Student: The target is a Nudix hydrolase domain-containing protein from the Terrabacteria group.

Its sequence is: MEVKFYSLSDETRVSCRDMNYGRPFSCQTVEEQVLKFAVIISRADGKWVFCKHKDRNTYEVPGGHREENESILETAKRELYEETGAIEYDLRPVCVYSVIGRTRVNQTGEETFGMLYYAEIRKFEQELYSEIEKVELFEELPEAWTYPDIQPLLIREYLRREARY

The starting antibody Fv, numbered sequentially along each chain, is: VH: QVQLVQSGAEVKKPGASVKVSCKAFGYTSTTSIAHWVRQAPGQGLEWVGWIGVHKGASRYAQKFQGRVTMTRDTSISTAYMELSRLRSDDTAVYYCARPSVLISPTAFYYWGQGTMVTVSS VL: DIQMTQSPSSVSASVGDRVTIACQASQSISSYLNWYQQRPGKAPQLLIYKASNLHSGVPSRFSGSGSGTDFTLTINSLQPEDFATYYCQQMLYRPITFGGGTKLEIK

A model of the two together, with the target as the first chain:
């Protein structure tokens, strides 16, 4: 399992390589097309916002798969709303990341790309629209992670970038 | 932009069931939640419930618990509402409606044309 | 449940008139109040979201104001196409609730 981080210039820019599987090659369109996940590191009232799935005793950062014909920003806003009920927030991109290796969410082990966002949430709706049982606010990061090999590294990279400023 | 197209009018007898469909055109990634609202003749609007079109979670208004089932078929971008054990006071136009998370998730931006369901002996 | 009380239940007015419709929530909904227009035989259409924001394509003669529990929809210079029923709505809390409606009839 390997997680790699990329410079955020032109927000969705990824190396223009073999991203064209039978379609005309274009750096602008390929970069957006490559992004499969949005993950949204979230805070509210100075606390970390995490989701508990109803079938698990673990916590995860809000996020999910991009749906067909959806921009990665649309994915981030949709998943944030569905999983946390967030209706007022500031949302900004942090970086592109990639994951290499077989996981429960990546059975082929093929390199997959995601966009890491940060959200400062000011207001939640009372209803959740997914398999998430509850949202929990943590003063400090949780110990039990749904994605222990990936999401702690995403948080660490976010904190690293924030510490520089 | 987004269009919601509903199935045609239905006439049912008391005790029967009805299943209304709502197909989305113009892609609805910004509106992952489908709501159902009904309106009896000459009356106001009444919320029935919602279904998440991608993940399938649902919630129903208390009045409809045990009689309504909401489902979806993501392959054809269609949400369904089924109401069972129909009574004459279930006669109404049934609307599907969806919010927009890009603008505001707390308003119904998109509405289907409505499906008239008539329950009579 | 949040009760949404609209007044008046109906109003008759002439083209060119100014019409004001009130909506009261039984508890604070902040600014999360929507207005819909429903023409006879048609589905509702969004007019105003979050109390005062005009939906795209809505004429500027429509305006909304208020916060907390008391909200107002105003129509300036009433036009023949404004003959409809108007509903306020909240969906900040569940269950989602609508006002009883205000039927606007043109004399």
């Amino acid at each position: 399992m390997e997680v790699k981080f990329y410079s955020l210039s032109d927000e969705t820019r990824v190396s223009c390589r073999d991203m064209n599987y039978g379609r005309p090659f274009s750096c602008q369109t390929v970069e957006e097309q490559v992004l499969k996940f949005a993950v949204i590191i979230s805070r509210a009232d100075g606390k970390w916002v995490f989701c508990k799935h109803k079938d698990r005793n673990t916590y995860e950062v809000p996020g999910g798969h991009r749906e067909e014909n959806e921009s990665i920003l649309e994915t981030a806003k949709r998943e944030l709303y569905e999983e946390t009920g967030a209706i007022e927030y500031d949302l900004r991109p942090v970086c592109v990341y990639s994951v290499i290796g077989r996981t429960r969410v990546n059975q082929t082990g093929e390199e997959t790309f995601g966009m890491l966002y940060y959200a400062e949430i000011r207001k939640f709706e009372q209803e959740l629209y997914s398999e998430i049982e509850k949202v929990e606010l943590f003063e400090e990061l949780p110990e039990a992670w749904t994605y222990p090999d990936i999401q702690p590294l995403l948080i660490r990279e976010y904190l690293r970038r924030e510490a520089r400023y | 932009q987004v269009q919601l197209v509903q199935s045609g009018a239905e006439v049912k007898k008391p005790g029967a069931s009805v299943k209304v469909s709502c197909k989305a055109f113009g892609y609805t990634s910004t509106t992952s939640i489908a709501h159902w609202v009904r309106q009896a003749p000459g009356q106001g609007l009444e919320w029935v419930g919602w279904i998440g079109v991608h993940k399938g979670a649902s919630r129903y208004a208390q009045k409809f618990q045990g009689r309504v089932t909401m489902t979806r078929d993501t392959s054809i971008s269609t949400a369904y509402m089924e109401l069972s054990r129909l009574r004459s006071d279930d006669t109404a136009v049934y609307y599907c409606a969806r919010p927009s998370v890009l603008i505001s998730p707390t308003a119904f931006y998109y509405w289907g044309q409505g499906t008239m369901v008539t329950v009579s002996s | 449940d949040i009760q949404m009380t609209q007044s008046p239940s109906s109003v008759s007015a002439s083209v060119g008139d100014r019409v004001t419709i009130a909506c009261q929530a039984s508890q604070s909904i902040s600014s999360y109040l929507n207005w819909y227009q429903q023409r006879p035989g048609k589905a509702p259409q969004l007019l105003i979201y979050k109390a005062s924001n005009l939906h795209s394509g809505v004429p500027s003669r429509f305006s909304g104001s208020g916060s907390g529990t008391d909200f107002t929809l105003t129509i300036n210079s009433l036009q023949p196409e404004d003959f409809a029923t108007y509903y306020c709505q909240q969906m900040l809390y569940r269950p989602i609730t609508f006002g009883g409606g205000t039927k606007l009839e043109i004399k």

Tutor: The structures and binding effects we discuss are all inferred by computation, and none is measured.

Student: What happens with H:Val101 to Ile in the heavy chain and L:Ser30 to Glu in the light chain?

Tutor: This mutant is predicted to bind better, so both changes enter the parent sequence. L:Ser30 has no stable partner, whereas glutamate forms a salt bridge with target Lys123. In CDR-H3, isoleucine rests against target Lys77, Arg78 and Tyr81, as valine does. The new charge pair and the larger hydrophobic side chain could each help, but their effects cannot be separated.

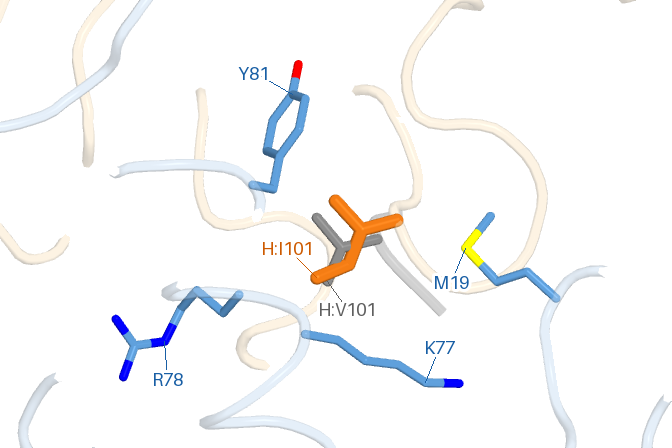
H:Val101 to Ile is shown near target Lys77, Arg78 and Tyr81, with the old side chain gray, the new one orange and target residues blue. Throughout, dashed lines are the polar contacts of just the one model drawn; the text follows the consensus of the predictions, so the two can differ.

Student: What about H:Ile33 to Leu, in CDR-H1?

Tutor: It is inferior by the score, and isoleucine stays. Leucine still touches target Tyr129 and also reaches Tyr81, but other contacts fall away, including H:Thr30 with target Glu74 and L:Tyr93 with target Gln126. The two side chains are the same size, so their branching may matter beside these rings.

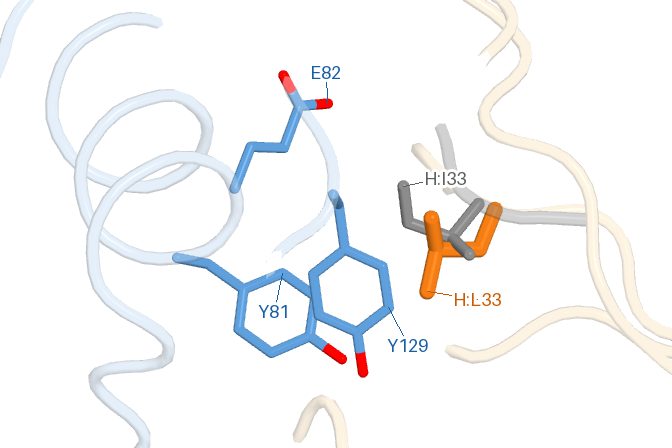
H:Ile33 to Leu is shown with target Tyr81, Glu82 and Tyr129.

Student: And H:Ile33 to Met together with L:Tyr32 to Trp?

Tutor: Predicted binding is far worse, so neither is kept. In the parent sequence, H:Ile33 lies against target Tyr129, while L:Tyr32 touches target Ile87 and Lys123 and hydrogen-bonds to Glu88. The mutant cannot be placed reliably on the target, so there are no new contacts to explain the result.

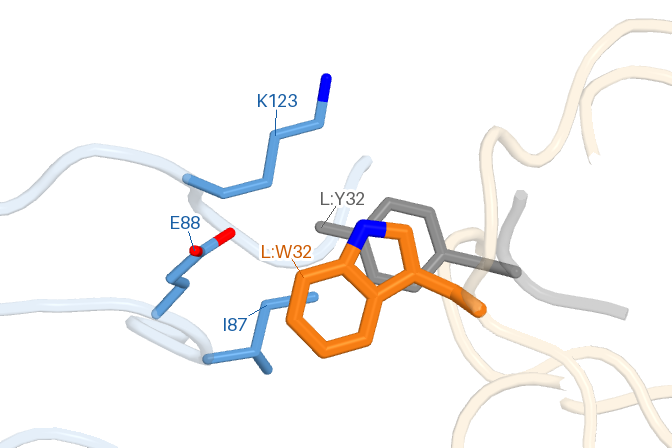
L:Tyr32 to Trp is shown with target Ile87, Glu88 and Lys123.

Student: How does H:Ser104 to Asp fare, in CDR-H3?

Tutor: By the score it is far inferior, and serine remains. Neither residue holds a lasting contact with the target, yet the antibody shifts. H:Ser32 loses its hydrogen bond to target Glu82, and H:Ile33 moves from target Tyr129 to Glu82. Added negative charge may be unwelcome near this glutamate-rich surface, though no direct contact shows that.

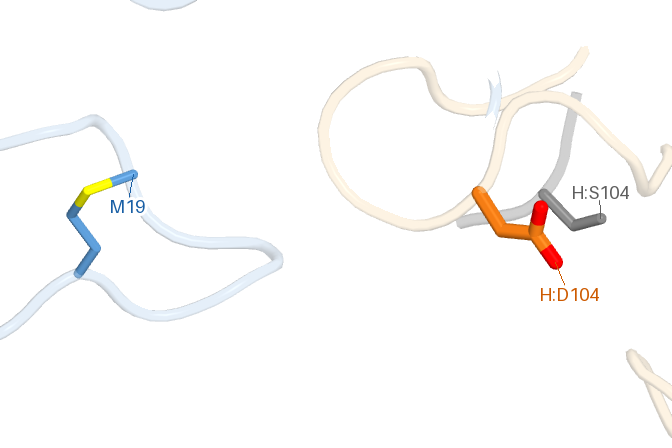
H:Ser104 to Asp is shown with target Met19.

Student: What if L:Glu30 to Asp is paired with L:Tyr32 to Phe?

Tutor: That mutant is predicted to bind much worse and is set aside. Aspartate keeps the salt bridge to target Lys123, and phenylalanine still meets target Ile87 and Lys123. Without the tyrosine hydroxyl, however, the hydrogen bond to target Glu88 disappears. That is a plausible cost, although the shorter acid may also contribute.

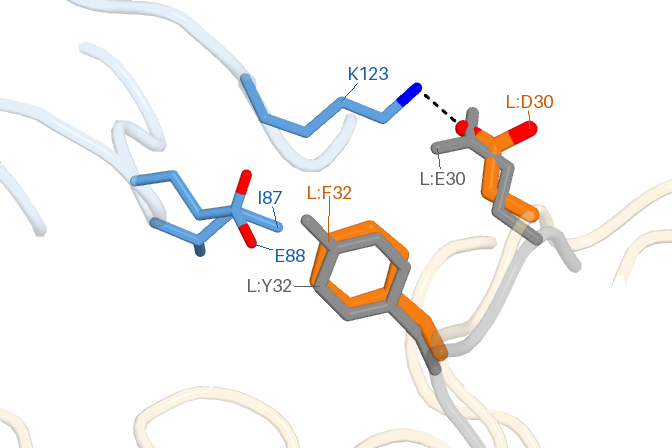
L:Tyr32 to Phe and L:Glu30 to Asp are shown with target Ile87, Glu88 and Lys123.

Student: What comes of H:Ile101 to Val with H:Leu102 to Pro?

Tutor: The pair is far inferior by the score, so the parent sequence stands. There, H:Ile101 sits against target Lys77, Arg78 and Tyr81, and H:Leu102 only grazes target Glu74 and Lys77. The mutant has no trustworthy modelled arrangement. Since valine is accommodated in the starting antibody, I suspect proline's constraint on the loop backbone, but that change is not tested alone.

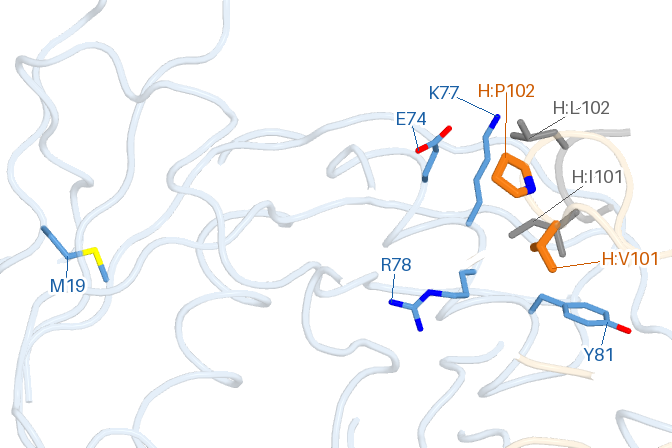
H:Ile101 to Val and H:Leu102 to Pro are shown with target Glu74, Lys77, Arg78 and Tyr81.

Student: And H:Arg59 to Gln, in CDR-H2?

Tutor: It is predicted to bind far worse, and arginine is retained. Arginine lies along target Glu127 and forms a salt bridge with it, while neutral glutamine offers only a hydrogen bond. H:Trp50 also loses its hold on that glutamate. This single change suggests that a long, positively charged side chain matters here.

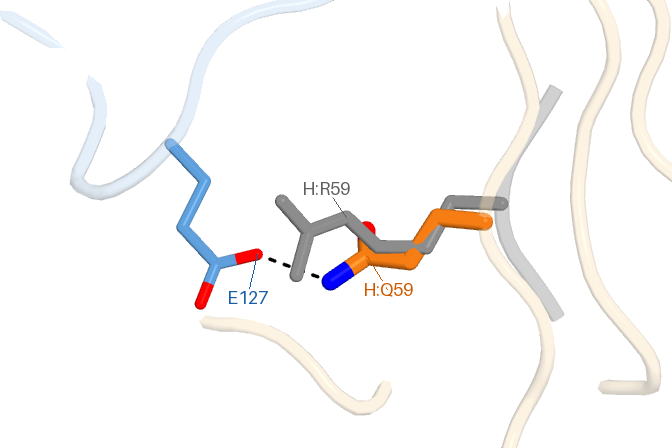
H:Arg59 to Gln is shown with target Glu127.

Student: How about H:Ala57 to Gly with H:Ser104 to Ile?

Tutor: This mutant is inferior by the score and is not carried forward. Glycine lacks the methyl group that touches target Ser130, and isoleucine, like serine, finds no consistent partner. The hydrogen bond from H:Trp50 to target Glu127 also goes. Lost packing, a looser CDR-H2 or extra bulk in CDR-H3 could be responsible.

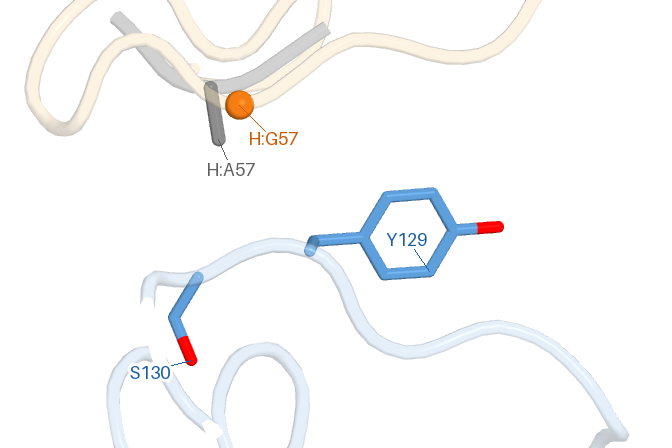
H:Ala57 to Gly is shown with target Tyr129 and Ser130.

Student: What do H:Trp50 to Lys and H:Pro105 to Tyr do?

Tutor: They make predicted binding much worse, and both are dropped. Tryptophan covers target Glu127, Leu128 and Tyr129, whereas lysine instead bonds with target Tyr81 and Glu125. Tyrosine keeps proline's contact with target Tyr81 but not Ile87. The antibody shifts, and H:Lys55 loses its salt bridge to target Glu82. The new polar contacts apparently cannot offset this rearrangement.

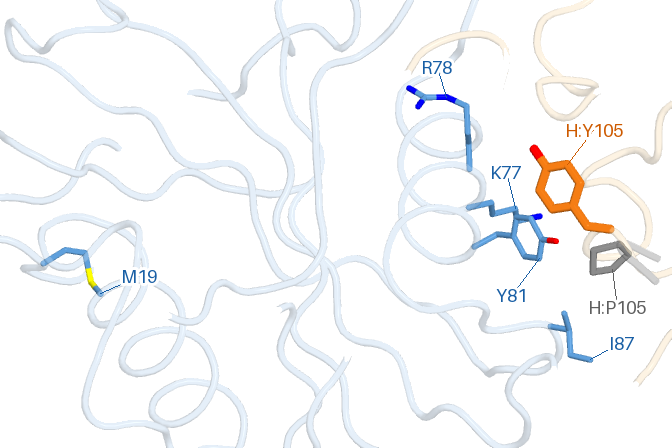
H:Pro105 to Tyr is shown with target Lys77, Arg78, Tyr81 and Ile87.

Student: What about H:Thr106 to Ser, in CDR-H3?

Tutor: It is superior by the score and joins the parent sequence. Threonine presses against target Ile87, which serine only brushes, while L:Tyr32 gains packing against target Glu88. Removing a methyl group may let neighbouring residues settle, though the contacts do not fully explain the gain.

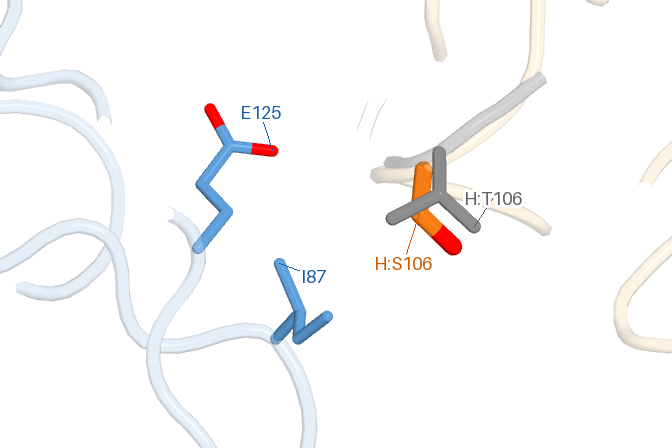
H:Thr106 to Ser is shown with target Ile87 and Glu125.

Student: And L:Leu92 to Asn, in CDR-L3?

Tutor: The prediction is worse binding, so leucine stays. Asparagine preserves the contact with target Glu125 and the backbone hydrogen bond to Gln126, but no longer lies against Lys123. Leucine's nonpolar side chain probably suits the hydrocarbon stretch of that lysine better than an amide does.

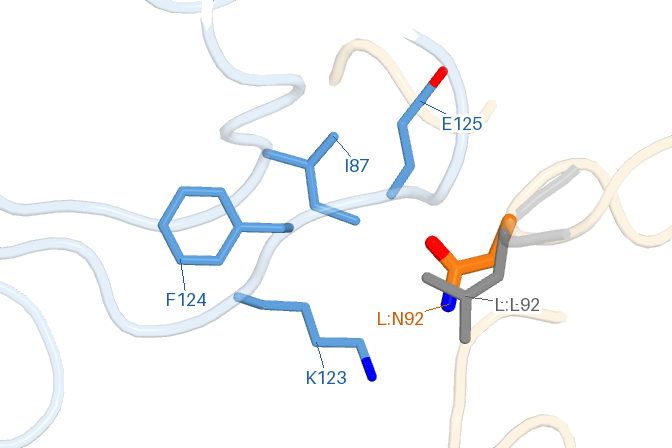
L:Leu92 to Asn is shown with target Ile87, Lys123, Phe124 and Glu125.

Student: How does H:Ala57 to Gly do alongside L:Glu30 to Asp?

Tutor: By the score it is far inferior, leaving the parent sequence as it is. Glycine gives up target Ser130 for a glancing contact with Glu131, and H:Thr30 loses target Glu74. Aspartate still pairs with target Lys123. Both changes also occur in earlier inferior mutants, but never alone, so their shares are uncertain.

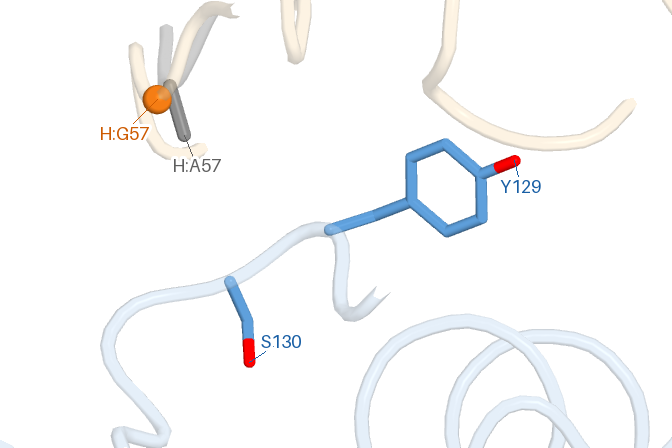
H:Ala57 to Gly is shown beside target Tyr129 and Ser130.

Student: What happens with H:Gly52 to Asn and L:Met91 to Arg?

Tutor: This mutant is predicted to bind better and becomes the parent sequence. Where glycine has no regular partner, asparagine hydrogen-bonds to target Glu82 and the backbone of Tyr129. Methionine only skims target Glu125, but arginine forms a salt bridge with it and hydrogen-bonds to Tyr81 and Tyr129. Meanwhile L:Arg94 gives up its bonds to target Glu125 and Tyr129. Both new side chains bring hydrogen-bond donors to acids and tyrosines, so either or both may account for the gain.

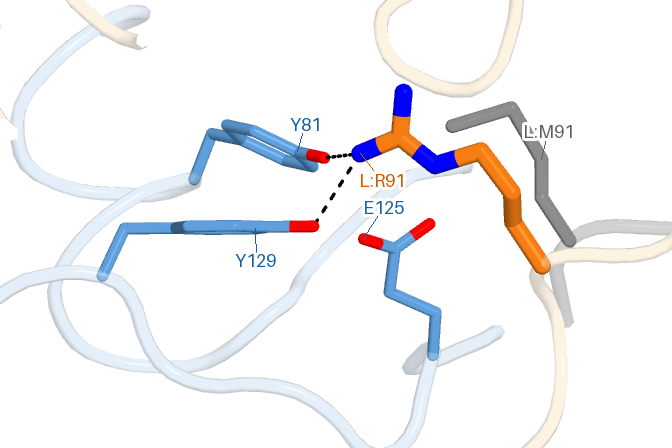
L:Met91 to Arg is shown with target Tyr81, Glu125 and Tyr129.

Student: And H:His35 to Gln with H:Trp50 to Phe?

Tutor: The mutant is about level by the score, and neither change is adopted. Glutamine touches target Tyr129 more lightly than histidine does. Phenylalanine still packs against target Glu127 and Tyr129, but loses Leu128 and the hydrogen bond to Glu127. A smaller aromatic ring seems adequate, at least in this pairing.

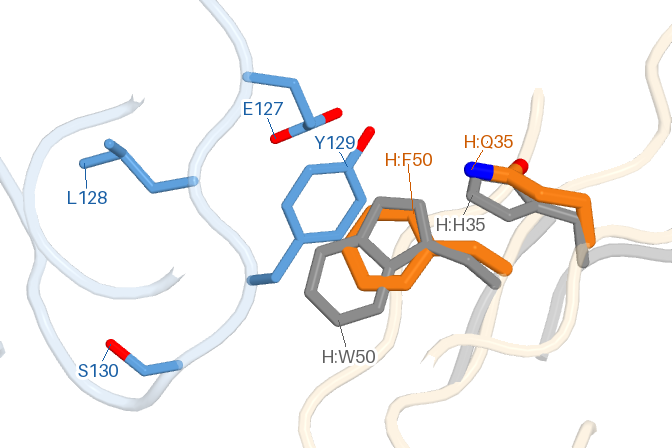
H:Trp50 to Phe and H:His35 to Gln are shown with target Glu127, Leu128, Tyr129 and Ser130.

Student: Which sequence comes out best overall?

Tutor: It combines H:Gly52 to Asn, H:Val101 to Ile, H:Thr106 to Ser, L:Ser30 to Glu and L:Met91 to Arg. It is predicted to bind far better than the start, with a confidently modelled interface.

Its sequence is: VH: QVQLVQSGAEVKKPGASVKVSCKAFGYTSTTSIAHWVRQAPGQGLEWVGWINVHKGASRYAQKFQGRVTMTRDTSISTAYMELSRLRSDDTAVYYCARPSILISPSAFYYWGQGTMVTVSS VL: DIQMTQSPSSVSASVGDRVTIACQASQSIESYLNWYQQRPGKAPQLLIYKASNLHSGVPSRFSGSGSGTDFTLTINSLQPEDFATYYCQQRLYRPITFGGGTKLEIK

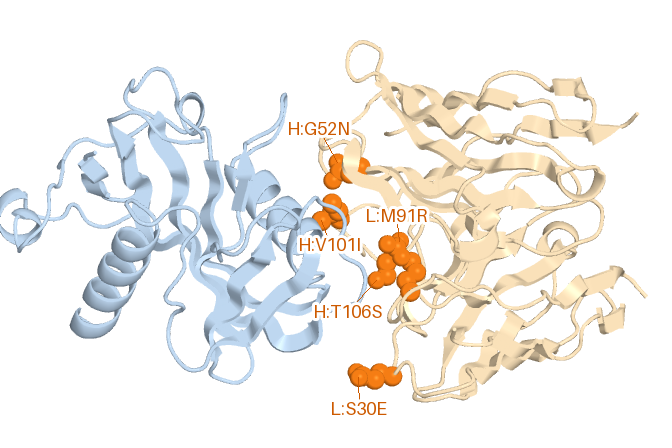
The whole final complex is shown with the target pale blue, the antibody pale orange and side chains that differ from the start as orange spheres.

Student: So what does this target want from a binder?

Tutor: The predictions favor positive charges and hydrogen-bond donors facing its glutamates. H:Arg59 at target Glu127 has the clearest support. H:Lys55 pairs with target Glu79, Glu82 and Glu83, while H:Asn52 and L:Arg91, favored as a pair, reach target Glu82 and Glu125. Around target Lys123, the preferred set is glutamate at L:30, leucine at L:92 and tyrosine at L:32, whose hydroxyl reaches target Glu88.

They also favor well-fitted packing around target Tyr81 and Tyr129, with isoleucine at H:33 and H:101, an aromatic ring at H:50 and proline at H:105. Small residues suit the remaining sites: alanine at H:57 and serine at H:104 and H:106. Several of these preferences rest only on paired changes.

The predictions argue against neutralizing H:Arg59 or placing aspartate at H:104, leucine at H:33 or asparagine at L:92. With less certainty, they also disfavor proline at H:102, lysine at H:50, glycine at H:57, a shorter acid at L:30 and replacing L:Tyr32.